# Reshaping a minibinder against a bacterial sugar phosphate isomerase/epimerase

Let's begin with an arginine. It sits on a target helix among alanines and valines, a long, charged side chain in mostly small, nonpolar company. Our target is a bacterial sugar phosphate isomerase/epimerase, possibly just one domain of it.

Here is the target: MAHGTFGTAINCMDGRAQLPVITWLKEQYGLDYVDMITEAGAAKALLEGTPEQAASVLARVRVSVEKHGSRIVAIVGHDDCAGNPVSEEEHRRHIAASVAVARAWGLPVEVIGLWLGNDWQIECIDA

And here is our starting minibinder, 69 residues long: QSERRRRRMVRAVIEAVAQGLESNDGASMRKQLRYVIRFLEENVDEEYREEAERVIAELRRRLRELRER

Co-folded model of the target and the binder:
Amino acid sequence: MAHGTFGTAINCMDGRAQLPVITWLKEQYGLDYVDMITEAGAAKALLEGTPEQAASVLARVRVSVEKHGSRIVAIVGHDDCAGNPVSEEEHRRHIAASVAVARAWGLPVEVIGLWLGNDWQIECIDA
Amino acid sequence: QSERRRRRMVRAVIEAVAQGLESNDGASMRKQLRYVIRFLEENVDEEYREEAERVIAELRRRLRELRER
Repeated sequence: MAHGTFGTAINCMDGRAQLPVITWLKEQYGLDYVDMITEAGAAKALLEGTPEQAASVLARVRVSVEKHGSRIVAIVGHDDCAGNPVSEEEHRRHIAASVAVARAWGLPVEVIGLWLGNDWQIECIDA
Repeated sequence: QSERRRRRMVRAVIEAVAQGLESNDGASMRKQLRYVIRFLEENVDEEYREEAERVIAELRRRLRELRER
């Protein structure tokens, strides 16, 4: 049984995008830990990935929710993302669509979208 | 092309609905379903209209069932 409070982030694997997201989620939601589920572009993995890739992401989210008790799932996009090399405006639309994907899973969690800008600050996207 | 990307996003959401899990929190599930319905309504085009309408109808049925409990 895991101790402490956990949240979940579906995040880009880019090393620059780890600590800012972890820190923000811990501060905003009073979490002890954040499970980092990484892909080469989080939104791209959820929207354009193979069925196997989508299933792998969901399986890891289920571990976070079921074993660690996570009740918040963040889907994160960031500026200068090699995995999703589109304009900021388009990337934000991809995050909103990915939030819809995650909400459609029907897990007992809050789902939020986050944008990590070129200043490495977090903005919560209101879809 | 932006229409192709929008269709991919709609398809991804439709597929996620088909894979959806049971929720044990009616209030949380209602919020999630309303968001998904709104997303589909705002983004569907003619290519996916019929499929999206069927999915929306199913989600609205689920939403009504949750409100009645």

Nothing here is measured in a lab; structures and outcomes alike are a computer model's predictions.

That arginine is the target's R103, and the binder's second helix rests Q32, Y35 and V36 against it. The binder's first helix covers target L47, A100 and V101, and pairs its own R5 and R8 with target E90 and E48. Each trial alters the running best and is compared with it.

## M9->E

We start with M9->E, and predicted affinity falls. This first-helix methionine lies against target L47, H94 and A97, whereas the variant cannot be placed with confidence. Burying a charge in that largely nonpolar patch is probably costly. We keep M9.

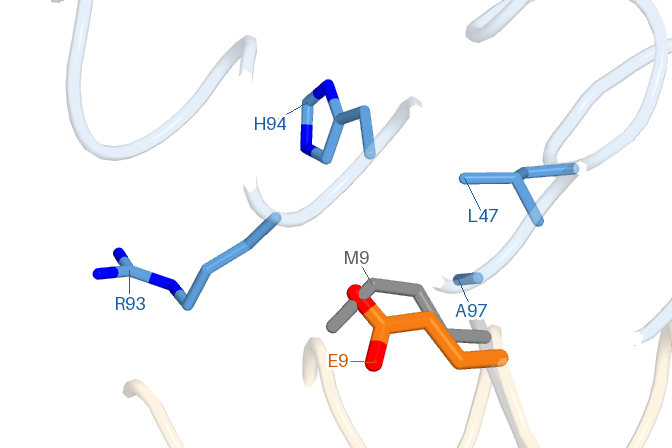
M9->E near target L47, R93, H94 and A97, with the old side chain gray, the new one orange and target residues blue. Each close-up shows one of several predicted models, with close polar atoms joined by dashes; the text follows the consensus of the predictions, so the two can differ.

## A16->G, N24->E, Q32->E, Y35->R

With A16->G, N24->E, Q32->E and Y35->R together, the binder is predicted to bind more weakly. Before the changes, A16 touches target V101, N24 grazes P108, and Q32 hydrogen-bonds to the backbone of L107 and V109. Y35 spreads over target V99, A100, R103 and A127 and bonds to the A96 backbone. No reliable arrangement emerges afterward, and we cannot apportion blame. We drop the set.

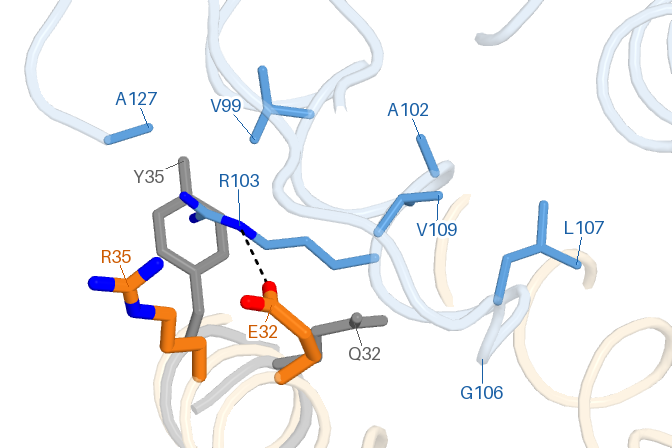
Q32->E and Y35->R among target V99, R103, L107, V109 and A127.

## A16->G

Now take A16->G alone: the design is less likely to bind, by the model, and its position on the target becomes uncertain. Glycine lacks the methyl group that meets target V101 and also tends to loosen helices. Either could explain the loss, so alanine stays.

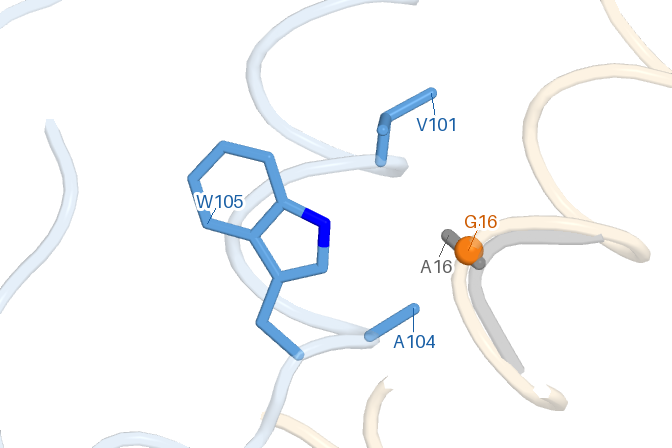
A16->G beside target V101, A104 and W105.

## K31->E

After K31->E, predicted affinity is lower. This second-helix lysine sits near the like-charged target R103, so glutamate might seem a natural fit. But the lysine also forms a salt bridge with target E110, which glutamate would repel. That explanation is tentative, since the variant has no dependable placement. We retain K31.

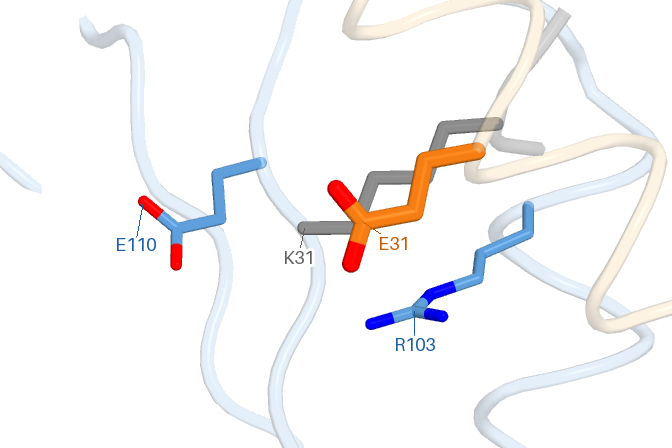
K31->E with target R103 and E110.

## R8->E

Another charge reversal, R8->E, leaves predicted affinity about the same. The first helix trades a salt bridge with target E48 for a like-charge pairing, though the glutamate still rests against E48 and binder R5 gains contact with target H94. Apparently this bridge contributes little. The running best stands.

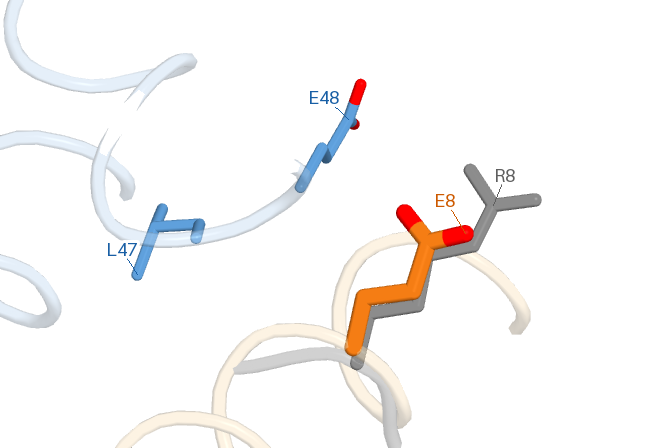
R8->E next to target L47 and E48.

## A12->K

With A12->K, the binder is predicted to bind more weakly. The alanine holds the first helix close against target L47, and the lysine variant finds no convincing fit. A long, charged side chain probably has too little room there. We keep A12.

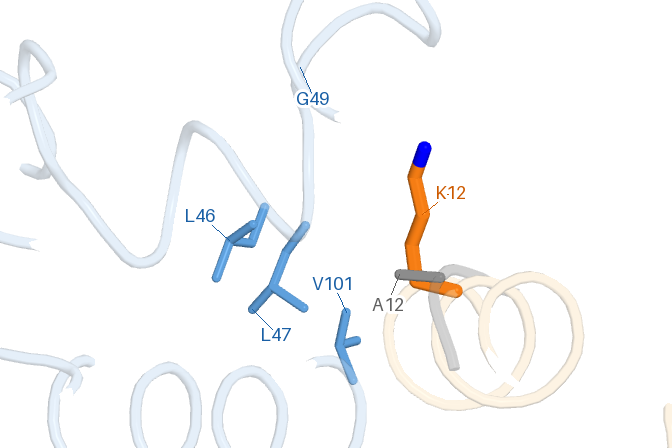
A12->K near target L46, L47, G49 and V101.

## N24->M

Next comes N24->M, in the loop after the first helix, and predicted affinity rises sharply. Where asparagine only skims target P108, methionine settles against A104, plausibly because a flexible, nonpolar side chain can cover that small hydrophobic surface.

Other contacts shift too. Binder S23 meets target G106, R5 reaches H94, and Q32 exchanges its bond to the L107 backbone for one to R103. This is our new running best.

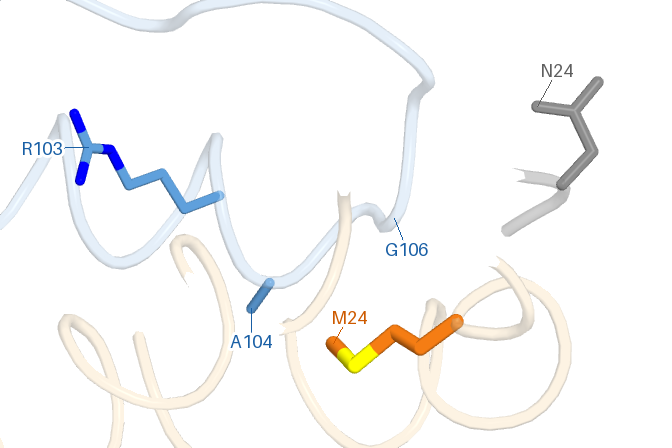
N24->M near target R103, A104 and G106, with the old binder laid onto the new pose.

## E3->P, Q32->N, E53->D

Combine E3->P, Q32->N and E53->D, and the design is predicted to bind more tightly. Positions 3 and 53, in the first and third helices, have no lasting target contact before or after. The shorter N32 stays against target R103 but loses glutamine's hydrogen bonds, while binder Q1 gains contact with target R93. These contacts don't clearly explain the gain. All three changes carry forward.

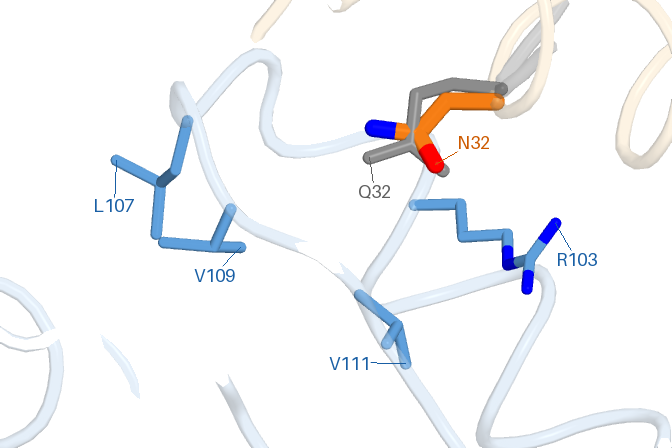
Q32->N with target R103, L107, V109 and V111.

## R4->E

For R4->E, predicted affinity is essentially unchanged. Neither side chain at this first-helix position engages the target, which probably explains the indifference, although binder R5 now lies near the like-charged target K44. We stay with R4.

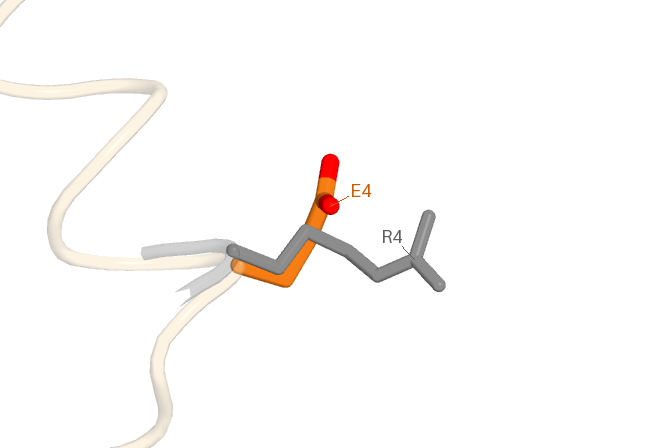
R4->E, with no target residue close enough to draw.

## D25->K

With D25->K, the design is about as likely to bind, by the model. Although next to M24 in the binder's loop, this position makes no sustained target contact with either charge. We leave it as aspartate.

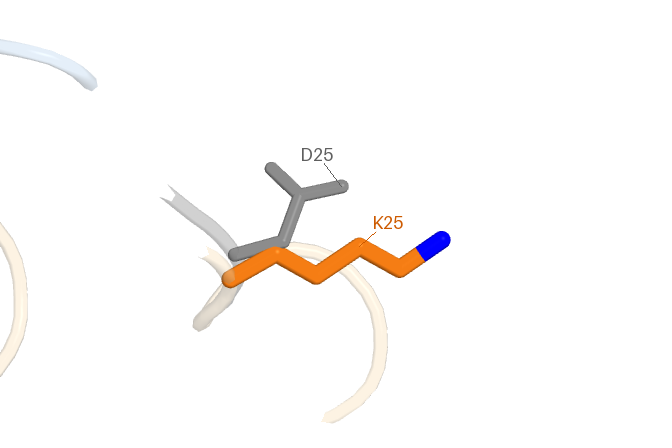
D25->K, with no target residue near enough to show.

## P3->E, M24->N, N32->Q

Here P3->E, M24->N and N32->Q restore three starting residues, and predicted affinity falls steeply. Position 3 remains free of the target, but position 24 loses A104, and binder Q1 and S23 lose their contacts too. Q32 regains its bonds to the target's L107 and V109 backbone, and new bonds form to W105 and D126, so extra hydrogen bonds are no guarantee. Losing methionine is the likeliest cause, given its earlier effect alone. We discard these reversals.

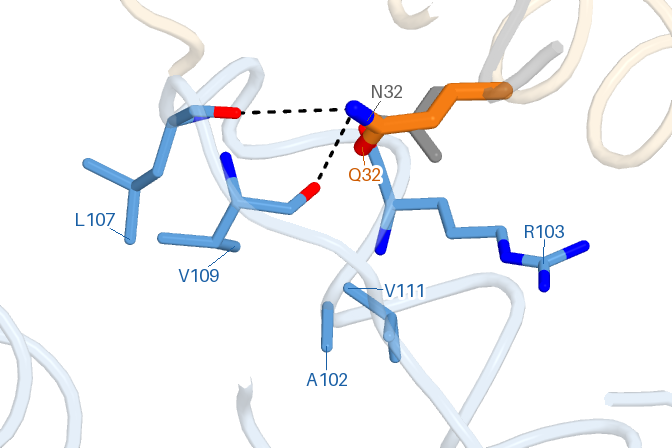
N32->Q among target A102, R103, L107, V109 and V111.

## K31->F

After K31->F, the binder is predicted to bind far more weakly. Lysine lies against target R103 and pairs with E110, whereas phenylalanine lands on target P51, A54, A55 and L58, with the binder docked differently. Perhaps the ring favors a competing nonpolar patch while giving up the charge pairing. K31 stays.

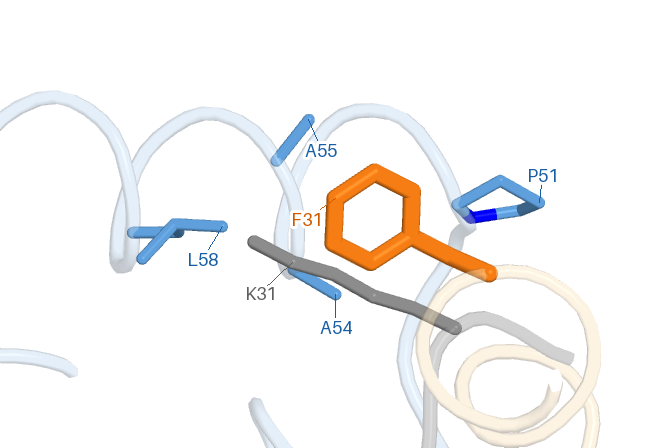
K31->F with target P51, A54, A55 and L58, the old binder laid onto the new pose.

## V17->A, S23->Q, L33->I, R62->K

With V17->A, S23->Q, L33->I and R62->K, predicted affinity is higher. Position 17 still only brushes target A104, and binder positions 33 and 62 remain out of steady contact. At the end of the first helix, Q23 keeps serine's contact with target G106 and reaches far enough to hydrogen-bond to the target's own R62. Binder N32 also bonds to the V109 backbone. Those bonds may help, but no change is tested alone. All four join the running best.

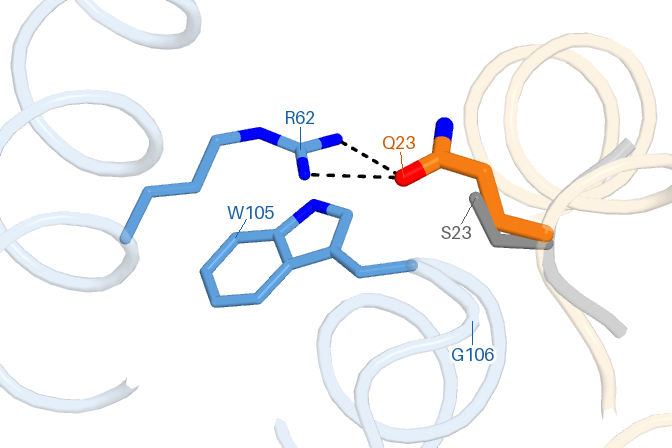
S23->Q near target R62, W105 and G106.

## Q23->N, N32->Y, R38->F, F39->E

The combination Q23->N, N32->Y, R38->F and F39->E is much less likely to bind, by the model, and has no trustworthy placement. Asparagine may fall short of target R62, and tyrosine may crowd R103. Binder R38 only grazes target A127, but F39 covers A97 and A100, a poor home for glutamate. Several causes are plausible, and we keep none of these changes.

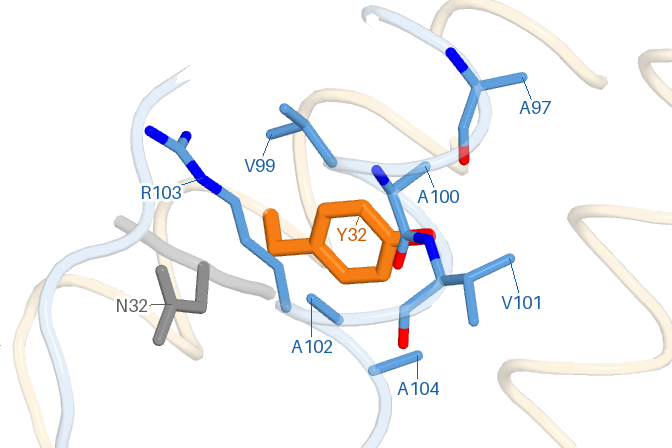
N32->Y near target A97, A100, R103 and A104, with the variant laid onto the earlier design's pose.

## R5->H, A12->P, A16->F, F39->M

Under R5->H, A12->P, A16->F and F39->M, predicted affinity falls a long way, and the docking becomes uncertain. Binder R5 bridges target E48 and E90 and bonds to N84, which a shorter, mostly neutral histidine would struggle to do. Proline could break the helix over L47, phenylalanine could crowd V101, and methionine removes the ring over A97 and A100. We cannot separate these effects, and the running best holds.

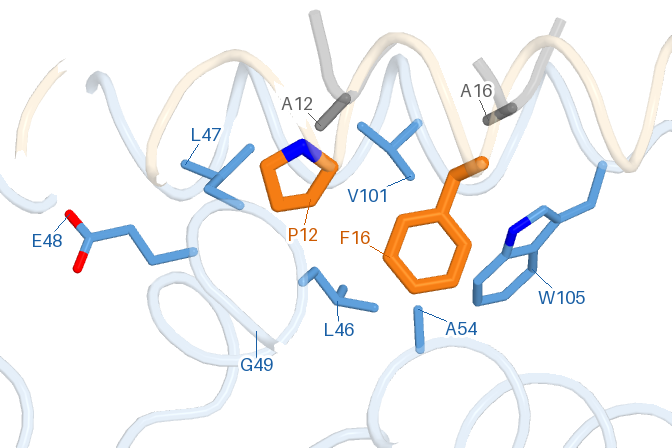
A16->F and A12->P near target L46, L47, V101 and W105.

## Q1->L, Q23->Y, K31->M

With Q1->L, Q23->Y and K31->M, predicted affinity is lower. At the binder's tip, leucine makes firmer contact with target E90 and R93. Y23 keeps G106 but loses the bond to target R62, and M31 removes the like charge beside R103 while hardly reaching it. Losing the polar side chains may outweigh the added packing. We set the changes aside.

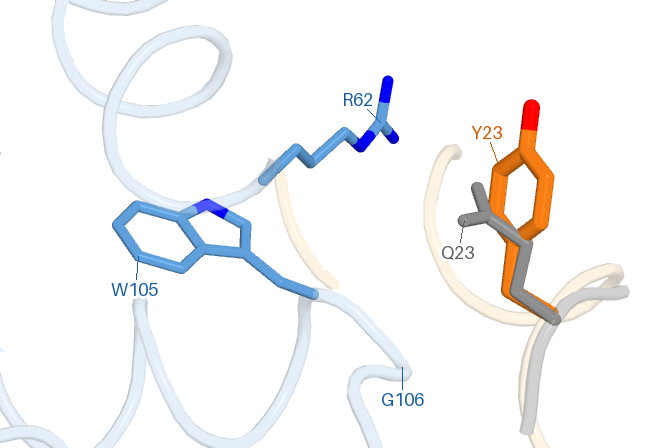
Q23->Y beside target R62, W105 and G106.

## R5->M, A16->L, K31->Y, N32->E

Given R5->M, A16->L, K31->Y and N32->E, the design is predicted to bind much more weakly, with no credible placement. Methionine cannot form salt bridges with target E48 and E90, and leucine adds bulk against V101. Tyrosine removes the lysine near R103, while glutamate cannot donate a hydrogen bond to the V109 backbone. Any of these could contribute, and none is kept.

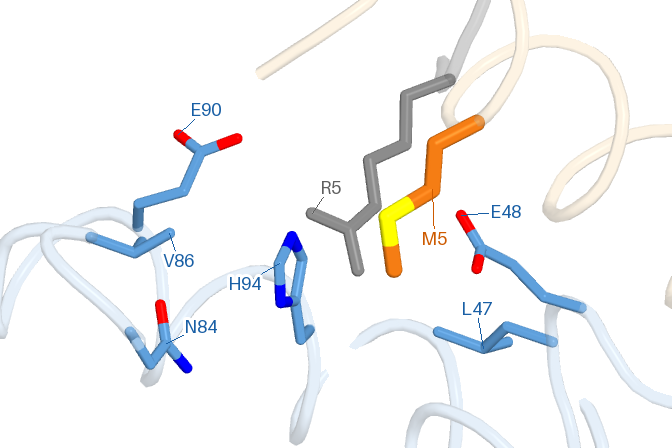
R5->M among target L47, E48, N84, V86, E90 and H94.

## What this target wants

The overall best carries E3->P, V17->A, S23->Q, N24->M, Q32->N, L33->I, E53->D and R62->K. Its predicted affinity is far higher than the starting design's, and its interface is modelled with confidence.

Here is its sequence: QSPRRRRRMVRAVIEAAAQGLEQMDGASMRKNIRYVIRFLEENVDEEYREEADRVIAELRRKLRELRER

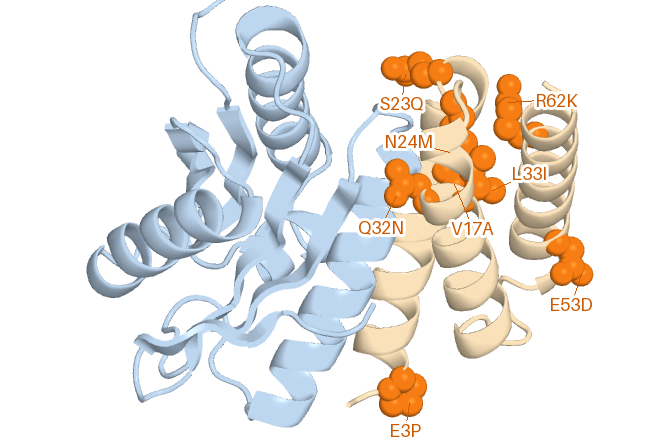
The final complex, with the target pale blue, the binder pale orange and side chains that differ from the start as orange spheres.

The predictions favor a close, nonpolar fit: methionine at binder position 9 against target L47, H94 and A97, alanines at 12 and 16 against L47 and V101, and, most clearly, methionine at 24 over A104. Binder V13, Y35, V36 and F39 complete the cover around target A100, though none is tested alone.

Around that core, the predictions favor keeping lysine at 31. With less certainty, they support arginine at 5 for target E48 and E90, glutamine at 23 for target R62, and asparagine at 32 beside R103. Binder positions 4, 8 and 25 each tolerate a charge reversal. What they advise us to avoid is glutamate at 9, lysine at 12, glycine and possibly bulky side chains at 16, and an acidic or aromatic residue at 31.